Nanobody design against ribosomal protein uL16c

The target is the large ribosomal subunit protein uL16c from Euglena longa, and the binder is a nanobody (VHH).

Target sequence: MLKPKKTKFHKYHRGKIKGKIYDNVNFGEFALQSLEFGWITSKQIEAIRKVITRYSKKGGKLWIRIFPDKPITFRPAETRMGSGKGNVEYWVAVIKPGKIICEISGIPNSISKYCLKIAGYKLPVKTKILYKN

Starting nanobody sequence: QVQLVESGGGLAKPGGSLRLSCVATGTSFRILIAGWYRQAPGKDRELVAEIFADGSTDYADSVKGRFTISRDDAKNAVYLQMSDLKSEDTAVYYCNIGVFYLDSYSDDPGEYWGQGTRVTVSS

Computed backbone of the complex, before any changes:
């Protein structure tokens, strides 16, 4: 399961840009791009990997372009004095519109369309399929 | 190994109809995605319509409302019903099929193209 080995909490900078980002296909021939803001869990990332691996058994390659670096915590209500941190329950990647989620290569074009469509169904955000030039 | 047999092309009058068929034959496969492409003289090949295993479809803007793609998985067949034909629909039409082989030795995807069937729309 993809997650960081240790955590670092970062404050969000005041006044920083929200909204769409500009991202490019860097590694593969086809890519899956998010159209929405969302949180994508490590479990959902593994679901994408399983889908694409099934259809890329010989010679296909997959690049995951997101990393679940945000911890989601649970705090017992009764016990905390002065502490702000609870136990990490799971990890998410924070996704903005325009972020490329994954890229693939070495898979026939029609099959690439199919597997990325199915991978998109595993995600909590609307997506579209991109082609490298 | 999958082989495609295309049929249904020919000459039509403007406003007429044709139905293209593409039948895939071979051993132990499932059609994941199928589509029809066309290539007019002097132009690049373009997607006309495609249909996925879940039944969802996509169409080129130029054919929406006039063409309908469908599939029959029992026959491993894909159809393009073309209605209200226009002269700009004149082209060679190609079937494209992405399959998944079901045998335990080669659970591999494959992509296949038909040889093309000519559609001519003229008065």
């Amino acid at each position: 399961m993809l997650k960081p080995k240790k955590t670092k909490f970062h404050k969000y900078h005041r006044g920083k840009i929200k909204g769409k980002i500009y991202d490019n296909v860097n590694f593969g021939e086809f890519a899956l791009q998010s159209l929405e803001f969302g949180w994508i869990t490590s479990k959902q990332i593994e679901a994408i990997r399983k889908v694409i691996t099934r259809y890329s058994k010989k010679g296909g390659k997959l690049w995951i372009r997101i990393f679940p670096d945000k911890p989601i915590t649970f705090r017992p209500a009764e016990t905390r004095m002065g502490s702000g941190k609870g136990n990490v329950e799971y990890w998410v990647a924070v996704i903005k519109p325009g972020k490329i989620i994954c890229e693939i290569s070495g898979i026939p074009n029609s099959i690439s369309k199919y597997c990325l469509k199915i991978a998109g169904y595993k995600l909590p955000v609307k997506t579209k399929i991109l082609y490298k030039n | 190994q999958v082989q495609l047999v295309e049929s249904g092309g020919g000459l039509a009058k403007p406003g007429g109809s044709l139905r293209l068929s593409c039948v895939a034959t071979g051993t132990s496969f499932r059609i994941l995605i199928a589509g029809w492409y066309r290539q007019a003289p002097g132009k690049d090949r373009e997607l006309v319509a495609e249909i996925f295993a879940d039944g969802s479809t996509d169409y080129a803007d130029s054919v929406k409302g006039r063409f309908t793609i469908s599939r029959d998985d029992a026959k491993n067949a894909v159809y393009l019903q073309m209605s209200d034909l226009k002269s700009e629909d004149t082209a060679v039409y190609y079937c494209n099929i992405g399959v998944f082989y079901l045998d335990s030795y080669s659970d591999d995807p494959g992509e296949y193209w038909g040889q093309g069937t000519r559609v001519t729309v003229s008065s």

The site is mostly helical. On the target, Arg54 and Tyr55 lie in one helical stretch, and Asn109, Ser110, Ile111, Lys113, Tyr114, Lys117, Ile118 and Tyr121 in another, while loops supply Lys57, Lys58 and Pro108. It is a surface of tyrosines and aliphatic side chains interspersed with positive charges. Numbering runs sequentially along each chain and follows no antibody scheme.

In the starting model, the nanobody's CDR1 places Leu32 and Ile33 against target Tyr114. Glu50 of CDR2 and Tyr37 of the framework hold target Lys113, and Phe52 of CDR2 lies against target Tyr114 and Lys117. CDR3 reaches across target Tyr55, Lys58, Pro108, Ser110 and Ile111.

Nothing here is measured: the structures are predictions, and every effect on binding is a computed judgment of the modelled interface. All mutations are in the nanobody. Each trial is made on, and compared with, the best design so far, which I call the reference.

1. S106D leaves predicted affinity about where it was. This CDR3 position makes no persistent contact with the target as either serine or aspartate. A negative charge might seem a natural match for so basic a surface, but this one has no partner within steady reach. The starting design remains the reference.

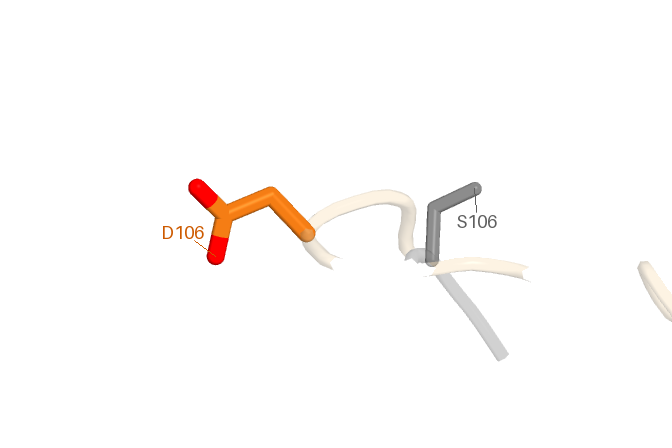
S106D, with no target residue near enough to draw; in the close-ups the old side chain is gray, the new one orange and target residues blue. Only one of the repeated predictions is pictured each time, with dashes for its possible hydrogen bonds; the text follows the consensus of the predictions, so the two can differ.

2. With R30F and D107Y together, predicted affinity falls sharply. In CDR1, Arg30 sits close to the like charge of target Arg54, and the phenylalanine replacing it finds no lasting contact. In CDR3, Asp107 only grazes target Lys57, whereas tyrosine lies against both Arg54 and Lys57. Relieving a repulsion and adding contact both look helpful, so the contacts do not explain the loss. Giving up an acid beside a basic patch may be costly, but the two mutations cannot be separated, and neither is kept.

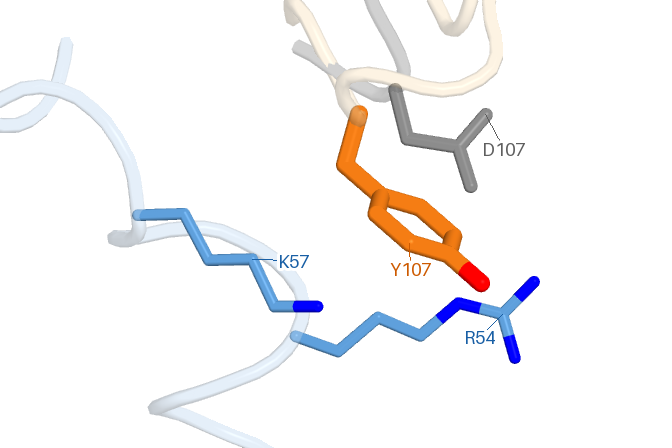
D107Y, shown with target Arg54 and Lys57.

3. F52I scores level with the reference. Isoleucine at this CDR2 position rests against target Tyr114 and Lys117 just as phenylalanine does, and nanobody Glu50 picks up a salt bridge to Lys117. I infer that an aromatic ring is not essential here, since a branched hydrocarbon can cover the same tyrosine and lysine. With no clear gain, Phe52 stays.

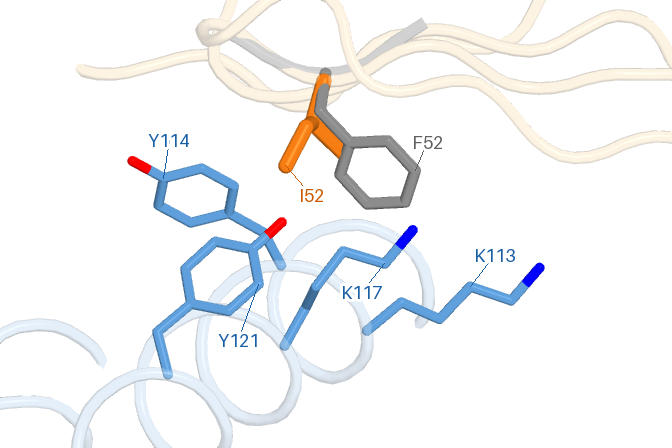
F52I, shown with target Lys113, Tyr114, Lys117 and Tyr121.

4. D54Y with D108N makes no appreciable difference to the ranking. In CDR2, Asp54 hydrogen-bonds to target Tyr121; tyrosine trades that bond for broad contact with Tyr114, Lys117, Ile118 and Tyr121. In CDR3, Asp108 lies against target Lys58, while the neutral asparagine leaves it and only brushes Lys57. A gain at one position could be offsetting a loss at the other, or both could be nearly silent. The reference is unchanged.

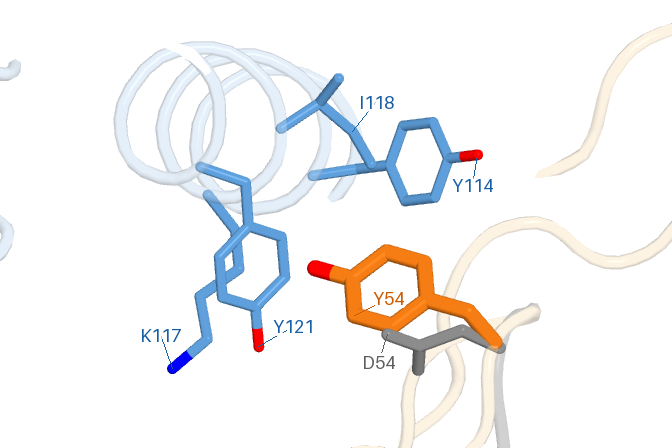
D54Y, shown with target Tyr114, Lys117, Ile118 and Tyr121.

5. The pair L32F and I97R is computed to be strongly unfavorable. In the reference, Leu32 of CDR1 nestles against target Tyr55 and Tyr114, and Ile97 of CDR3 has only a glancing contact with Ser110. The variant cannot be placed reliably on the target, so there are no new contacts to read. Phenylalanine may be too bulky for the space by the tyrosines, or arginine may be unwelcome near a lysine-rich helix. Both mutations are dropped.

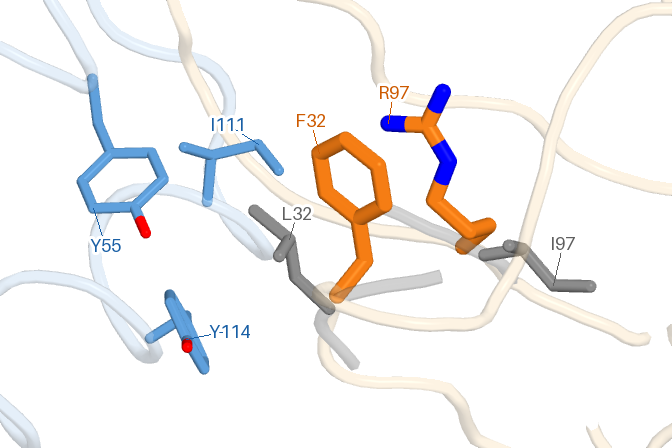
L32F from the L32F and I97R variant, overlaid on the earlier design's pose with target Tyr55, Ile111 and Tyr114.

6. L32V on its own ranks alongside the reference. The shorter valine keeps its contact with target Tyr114 but no longer reaches Tyr55. Meanwhile, nanobody Phe100 gains contacts with target Ile111 and Tyr114, which may make up for the missing bulk. A smaller aliphatic residue is therefore tolerated in this setting, though it brings no advantage, and Leu32 is retained.

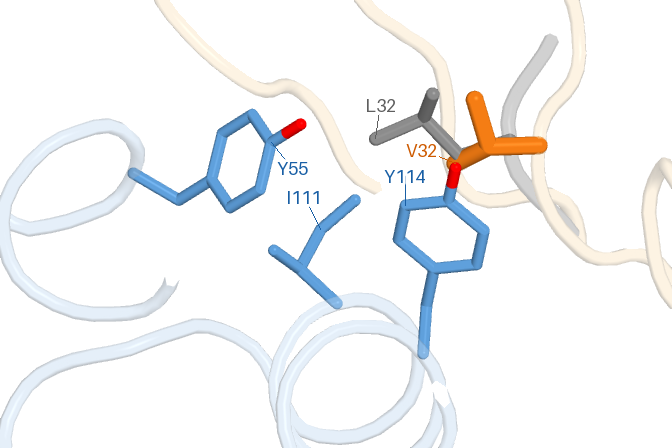
L32V, shown with target Tyr55, Ile111 and Tyr114.

7. D108V combined with E111W scores far below the reference. Both mutations remove acids from CDR3. Asp108 lies against target Lys58, and Glu111 sits by Pro108 and Ser110, hydrogen-bonding to both the side chain and the backbone of the serine. The variant has no dependable binding pose. Tryptophan cannot accept hydrogen bonds as a carboxylate does, and position 108 lost its charge in trial 4 without an overall penalty, so I suspect E111W more, although valine is untested alone. Neither is carried forward.

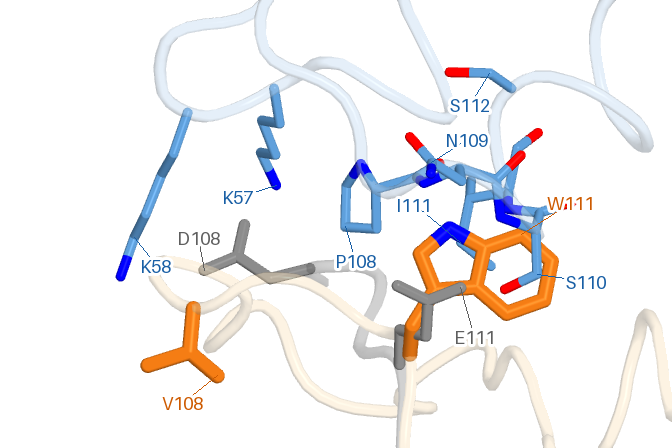
E111W and D108V, overlaid on the earlier design's pose with target Lys57, Lys58 and the stretch from Pro108 to Ser112.

8. When E50I, D108P and E111Y are introduced together, predicted affinity drops steeply. Isoleucine cannot make the salt bridge from Glu50 to target Lys113. Proline replaces the acid beside target Lys58 and constrains the CDR3 backbone, and tyrosine replaces the carboxylate that holds target Ser110. The model no longer settles on a trustworthy complex. Stripping acids from the face that meets a basic site is a plausible cause, but the blame cannot be divided, and the set is discarded.

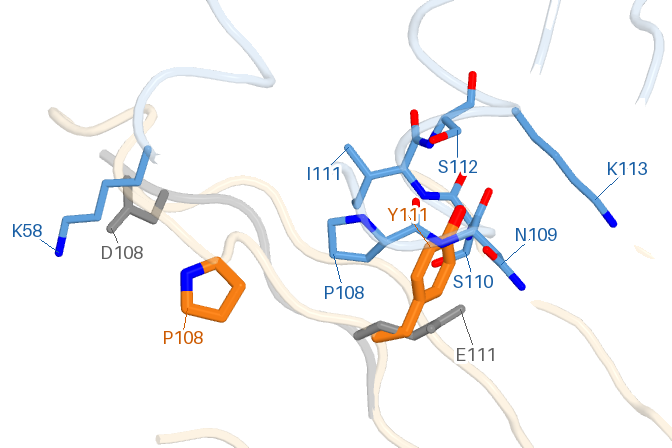
E111Y and D108P, overlaid on the earlier design's pose with target Lys58 and the stretch from Pro108 to Lys113.

9. F100T raises predicted affinity. Phe100 in CDR3 lies against target Tyr55, whereas threonine makes only fleeting contact with it. Less contact thus goes with a better result, which the contacts alone do not account for. Perhaps the smaller side chain lets neighboring loops settle more comfortably around the tyrosine. Because it is a single mutation, the credit is unambiguous, and the Thr100 design becomes the reference.

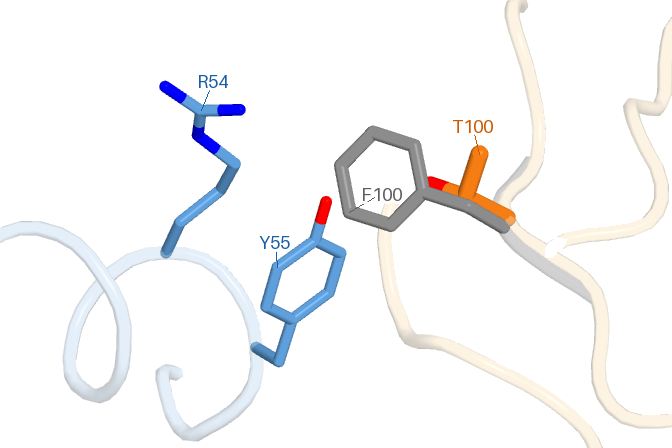
F100T, shown with target Arg54 and Tyr55.

10. L32N together with A53V ranks far lower than the new reference. Leu32 contacts target Tyr55 and Tyr114, and Ala53 in CDR2 just skims Tyr114. The variant's placement is too uncertain to give contacts. Asparagine is close to leucine in size, but it would put a polar amide into a largely hydrophobic spot, where it might lose water without finding hydrogen-bond partners. A branched valine at position 53 could also contribute. The reference keeps Leu32 and Ala53.

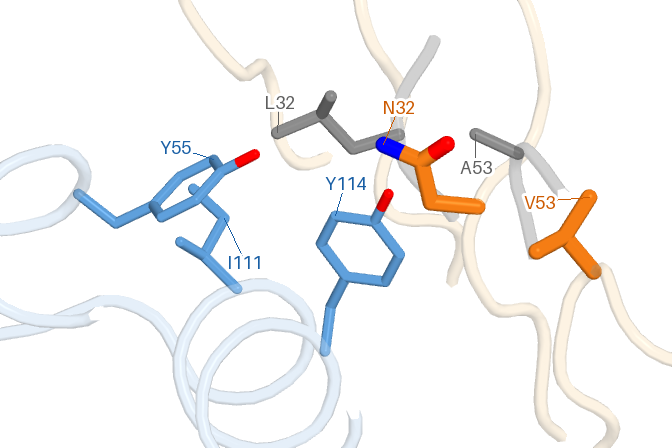
L32N from the L32N and A53V variant, shown with target Tyr55, Ile111 and Tyr114.

11. F52K is computed to be highly unfavorable. Phe52 covers target Tyr114 and Lys117, and with lysine in its place no convincing pose emerges. This single mutation is worth comparing with trial 3, where isoleucine was tolerated. The likely trouble is therefore less the missing ring than a positive charge placed near target Lys113 and Lys117, on a patch that suits a hydrophobic partner. The mutation is rejected.

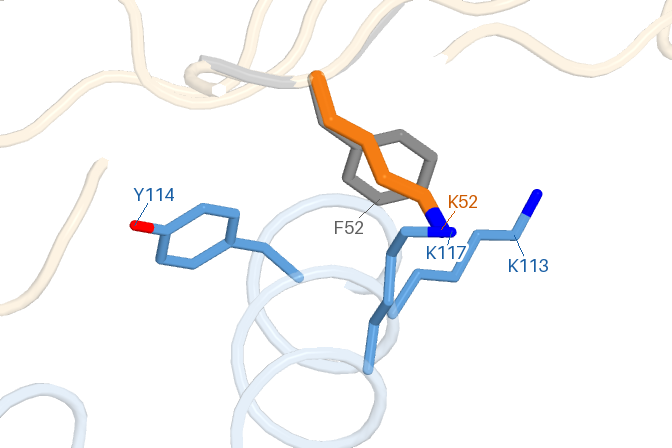
F52K, overlaid on the earlier design's pose with target Lys113, Tyr114 and Lys117.

12. The combination of I33A, A53R and D54E scores above the reference. In CDR1, Ile33 contacts target Ser110, Lys113 and Tyr114, and alanine keeps only Ser110. Arg53 lies against target Tyr114, which alanine had scarcely reached. Asp54 by now only grazes target Tyr121, while the longer glutamate hydrogen-bonds to it and rests against both that ring and Ile118. Elsewhere, nanobody Phe52 gains contact with target Lys113, Asp58 forms a salt bridge to target Lys117, and Pro109 meets target Pro108. In exchange, Pro109 leaves target Tyr55 and Glu111 loses its close packing against target Ser110. Trimming position 33 may let CDR2 seat more closely on the helix, but no mutation is isolated here. All three enter the reference.

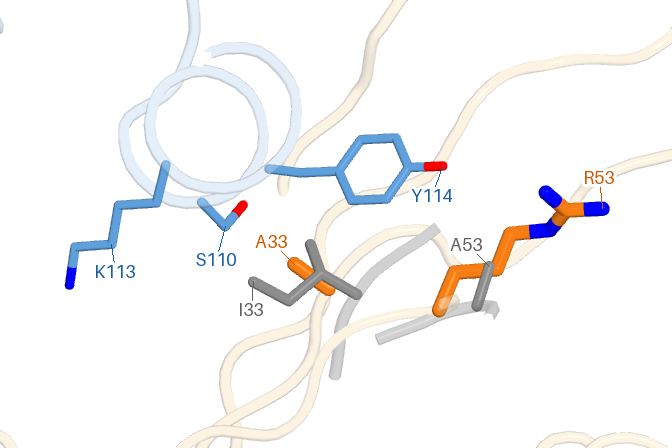
I33A and A53R, shown with target Ser110, Lys113 and Tyr114.

13. Predicted affinity falls a long way with L32I, E50K and D107G. Leu32 now contacts target Tyr55, Ile111 and Tyr114, Glu50 pairs with Lys113, and Asp107 lightly brushes Arg54 and Tyr55. The variant yields no reliable complex. Charge reversal at position 50 is the obvious suspect, since it would turn a salt bridge into a confrontation between lysines. Still, isoleucine changes the shape at position 32, and glycine removes an acid and may loosen CDR3. None of these is adopted.

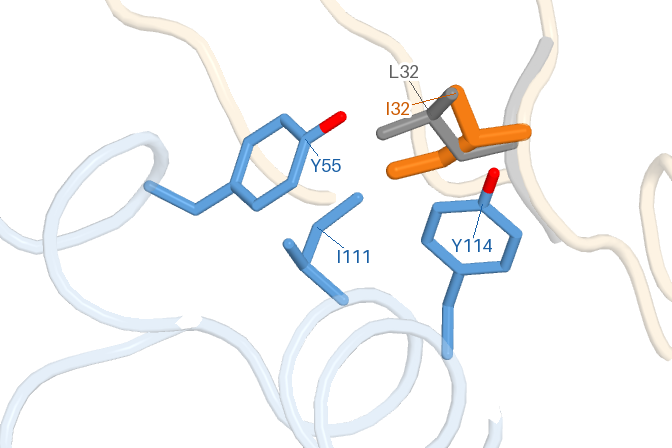
L32I, overlaid on the earlier design's pose with target Tyr55, Ile111 and Tyr114.

14. F52W paired with D108W ranks well beneath the reference. Phe52 is fitted against target Lys113, Tyr114 and Lys117, and Asp108 now makes a salt bridge with target Lys58. With both tryptophans present, the model cannot dock the nanobody with any certainty. The larger ring may overfill the space at position 52, and at position 108 it cannot supply the ion pair. Either could be responsible, so both original residues stay.

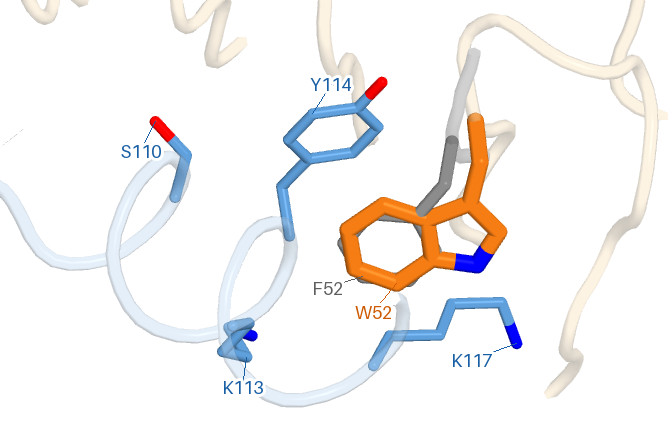
F52W, shown with target Ser110, Lys113, Tyr114 and Lys117.

15. L32K with D58E scores much lower than the reference. Leu32 sits in the hydrophobic cluster of target Tyr55, Ile111 and Tyr114, and Asp58 in CDR2 pairs with target Lys117. No credible pose is found for the variant. Glutamate preserves the charge at position 58, although its extra length could disturb the pairing. Burying a lysine at position 32 seems the greater offense, but that is an inference from chemistry. The reference stands.

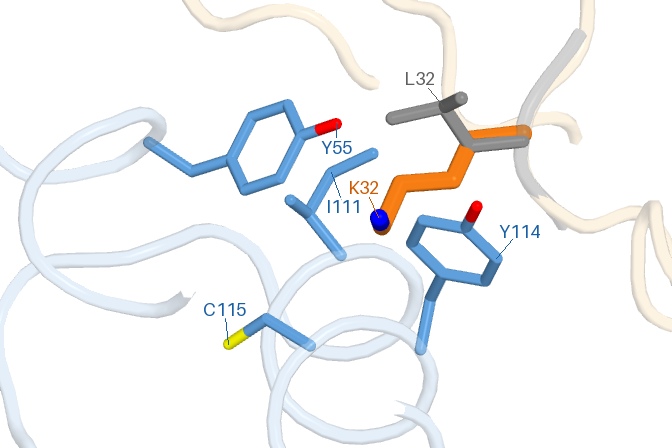
L32K, overlaid on the earlier design's pose with target Tyr55, Ile111, Tyr114 and Cys115.

16. S106D, tried on the current reference, produces no meaningful shift in predicted affinity. Serine still has no lasting contact, and aspartate now comes just within reach of target Arg54 and Lys57 without forming a salt bridge. The same result on two backgrounds suggests that this position is peripheral, and that loose proximity to positive charge earns little. Ser106 remains.

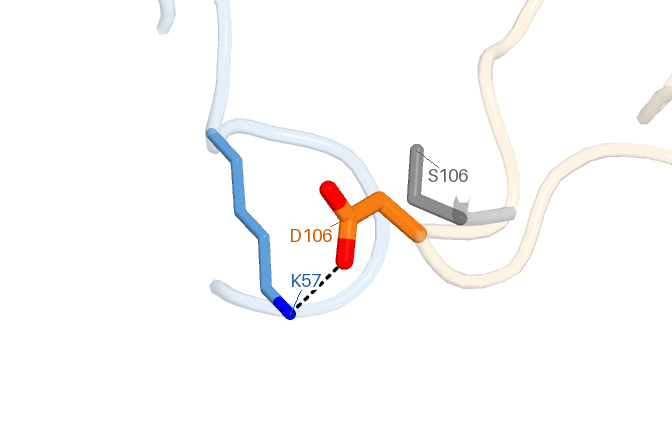
S106D, shown with target Lys57.

17. With R53A and P109V, predicted affinity rises. Position 53 returns to alanine and stays in contact with target Tyr114, so the arginine is not needed for that contact. In CDR3, Pro109 lies against target Pro108 and Ile111; valine keeps these and also reaches Tyr55, recovering the contact lost in trial 12. The gain could come from fuller hydrophobic packing, from removing a positive charge near a basic surface, or from both. The pair is carried into the reference.

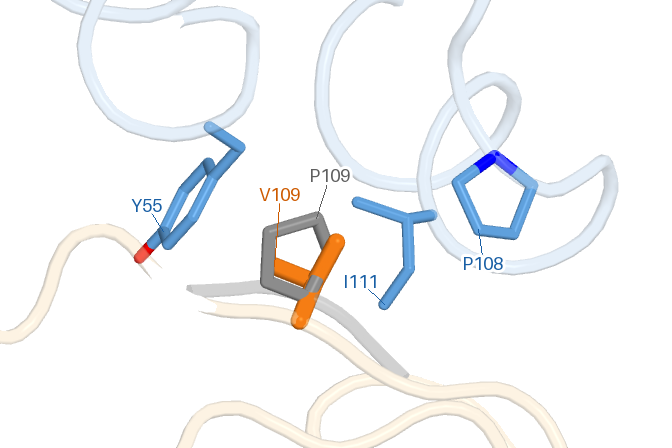
P109V, shown with target Tyr55, Pro108 and Ile111.

18. V109Y is computed to be unfavorable. Tyrosine contacts the same target residues as valine, namely Tyr55, Pro108 and Ile111, so the identity of the partners does not explain the decline. Since proline also sat comfortably here, I infer that the spot suits a compact nonpolar side chain better than a long ring with a hydroxyl. Val109 is kept.

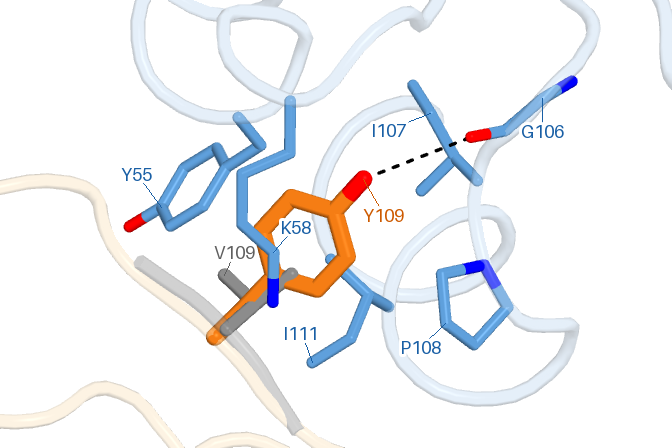
V109Y, shown with target Tyr55, Lys58, Gly106, Ile107, Pro108 and Ile111.

The best design overall is the one from trial 17. It differs from the start by I33A, D54E, F100T and P109V, ranks far higher in predicted affinity, and has a confidently modelled interface.

Final nanobody sequence: QVQLVESGGGLAKPGGSLRLSCVATGTSFRILAAGWYRQAPGKDRELVAEIFAEGSTDYADSVKGRFTISRDDAKNAVYLQMSDLKSEDTAVYYCNIGVTYLDSYSDDVGEYWGQGTRVTVSS

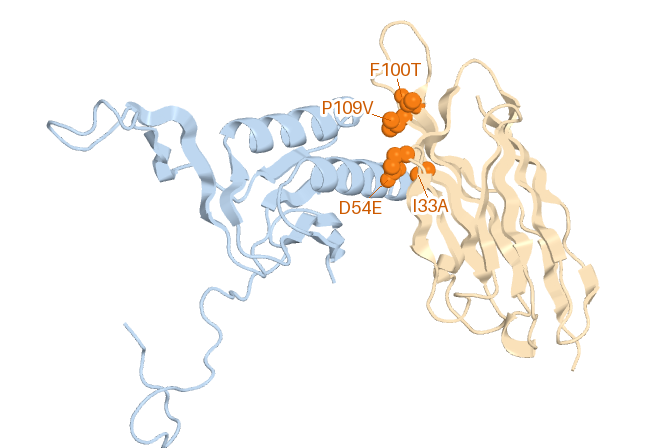
The whole final complex, with the target in pale blue, the nanobody in pale orange and the side chains that differ from the start as orange spheres.

For this target, the predictions favor a snug hydrophobic center surrounded by well-placed acids. In the center, nanobody Leu32 meets target Tyr55, Ile111 and Tyr114, Val109 meets Tyr55, Pro108 and Ile111, and Phe52 lies across Lys113, Tyr114 and Lys117. Moderate nonpolar side chains suit these positions, with valine tolerated at 32 and isoleucine at 52 in the starting background. Small residues serve nearby: threonine at 100, and alanine at 33 and 53, though the alanines are never tested alone.

Around that center, the favored design pairs nanobody Glu50 and Tyr37 with target Lys113, Asp58 with Lys117, Asp107 with Lys57 and Asp108 with Lys58. Its Glu54 hydrogen-bonds to target Tyr121, and its Glu111 to the side chain and backbone of target Ser110. An extra acid without a definite partner, as at position 106, adds nothing detectable.

The clearest things to avoid are lysine at position 52 and tyrosine at 109, each computed to be unfavorable on its own. On the weaker evidence of combined mutations, the predictions also disfavor polar, charged or aromatic residues at 32, tryptophan at 52, and replacing the acids at 50, 107, 108 and 111 with hydrophobic or basic side chains.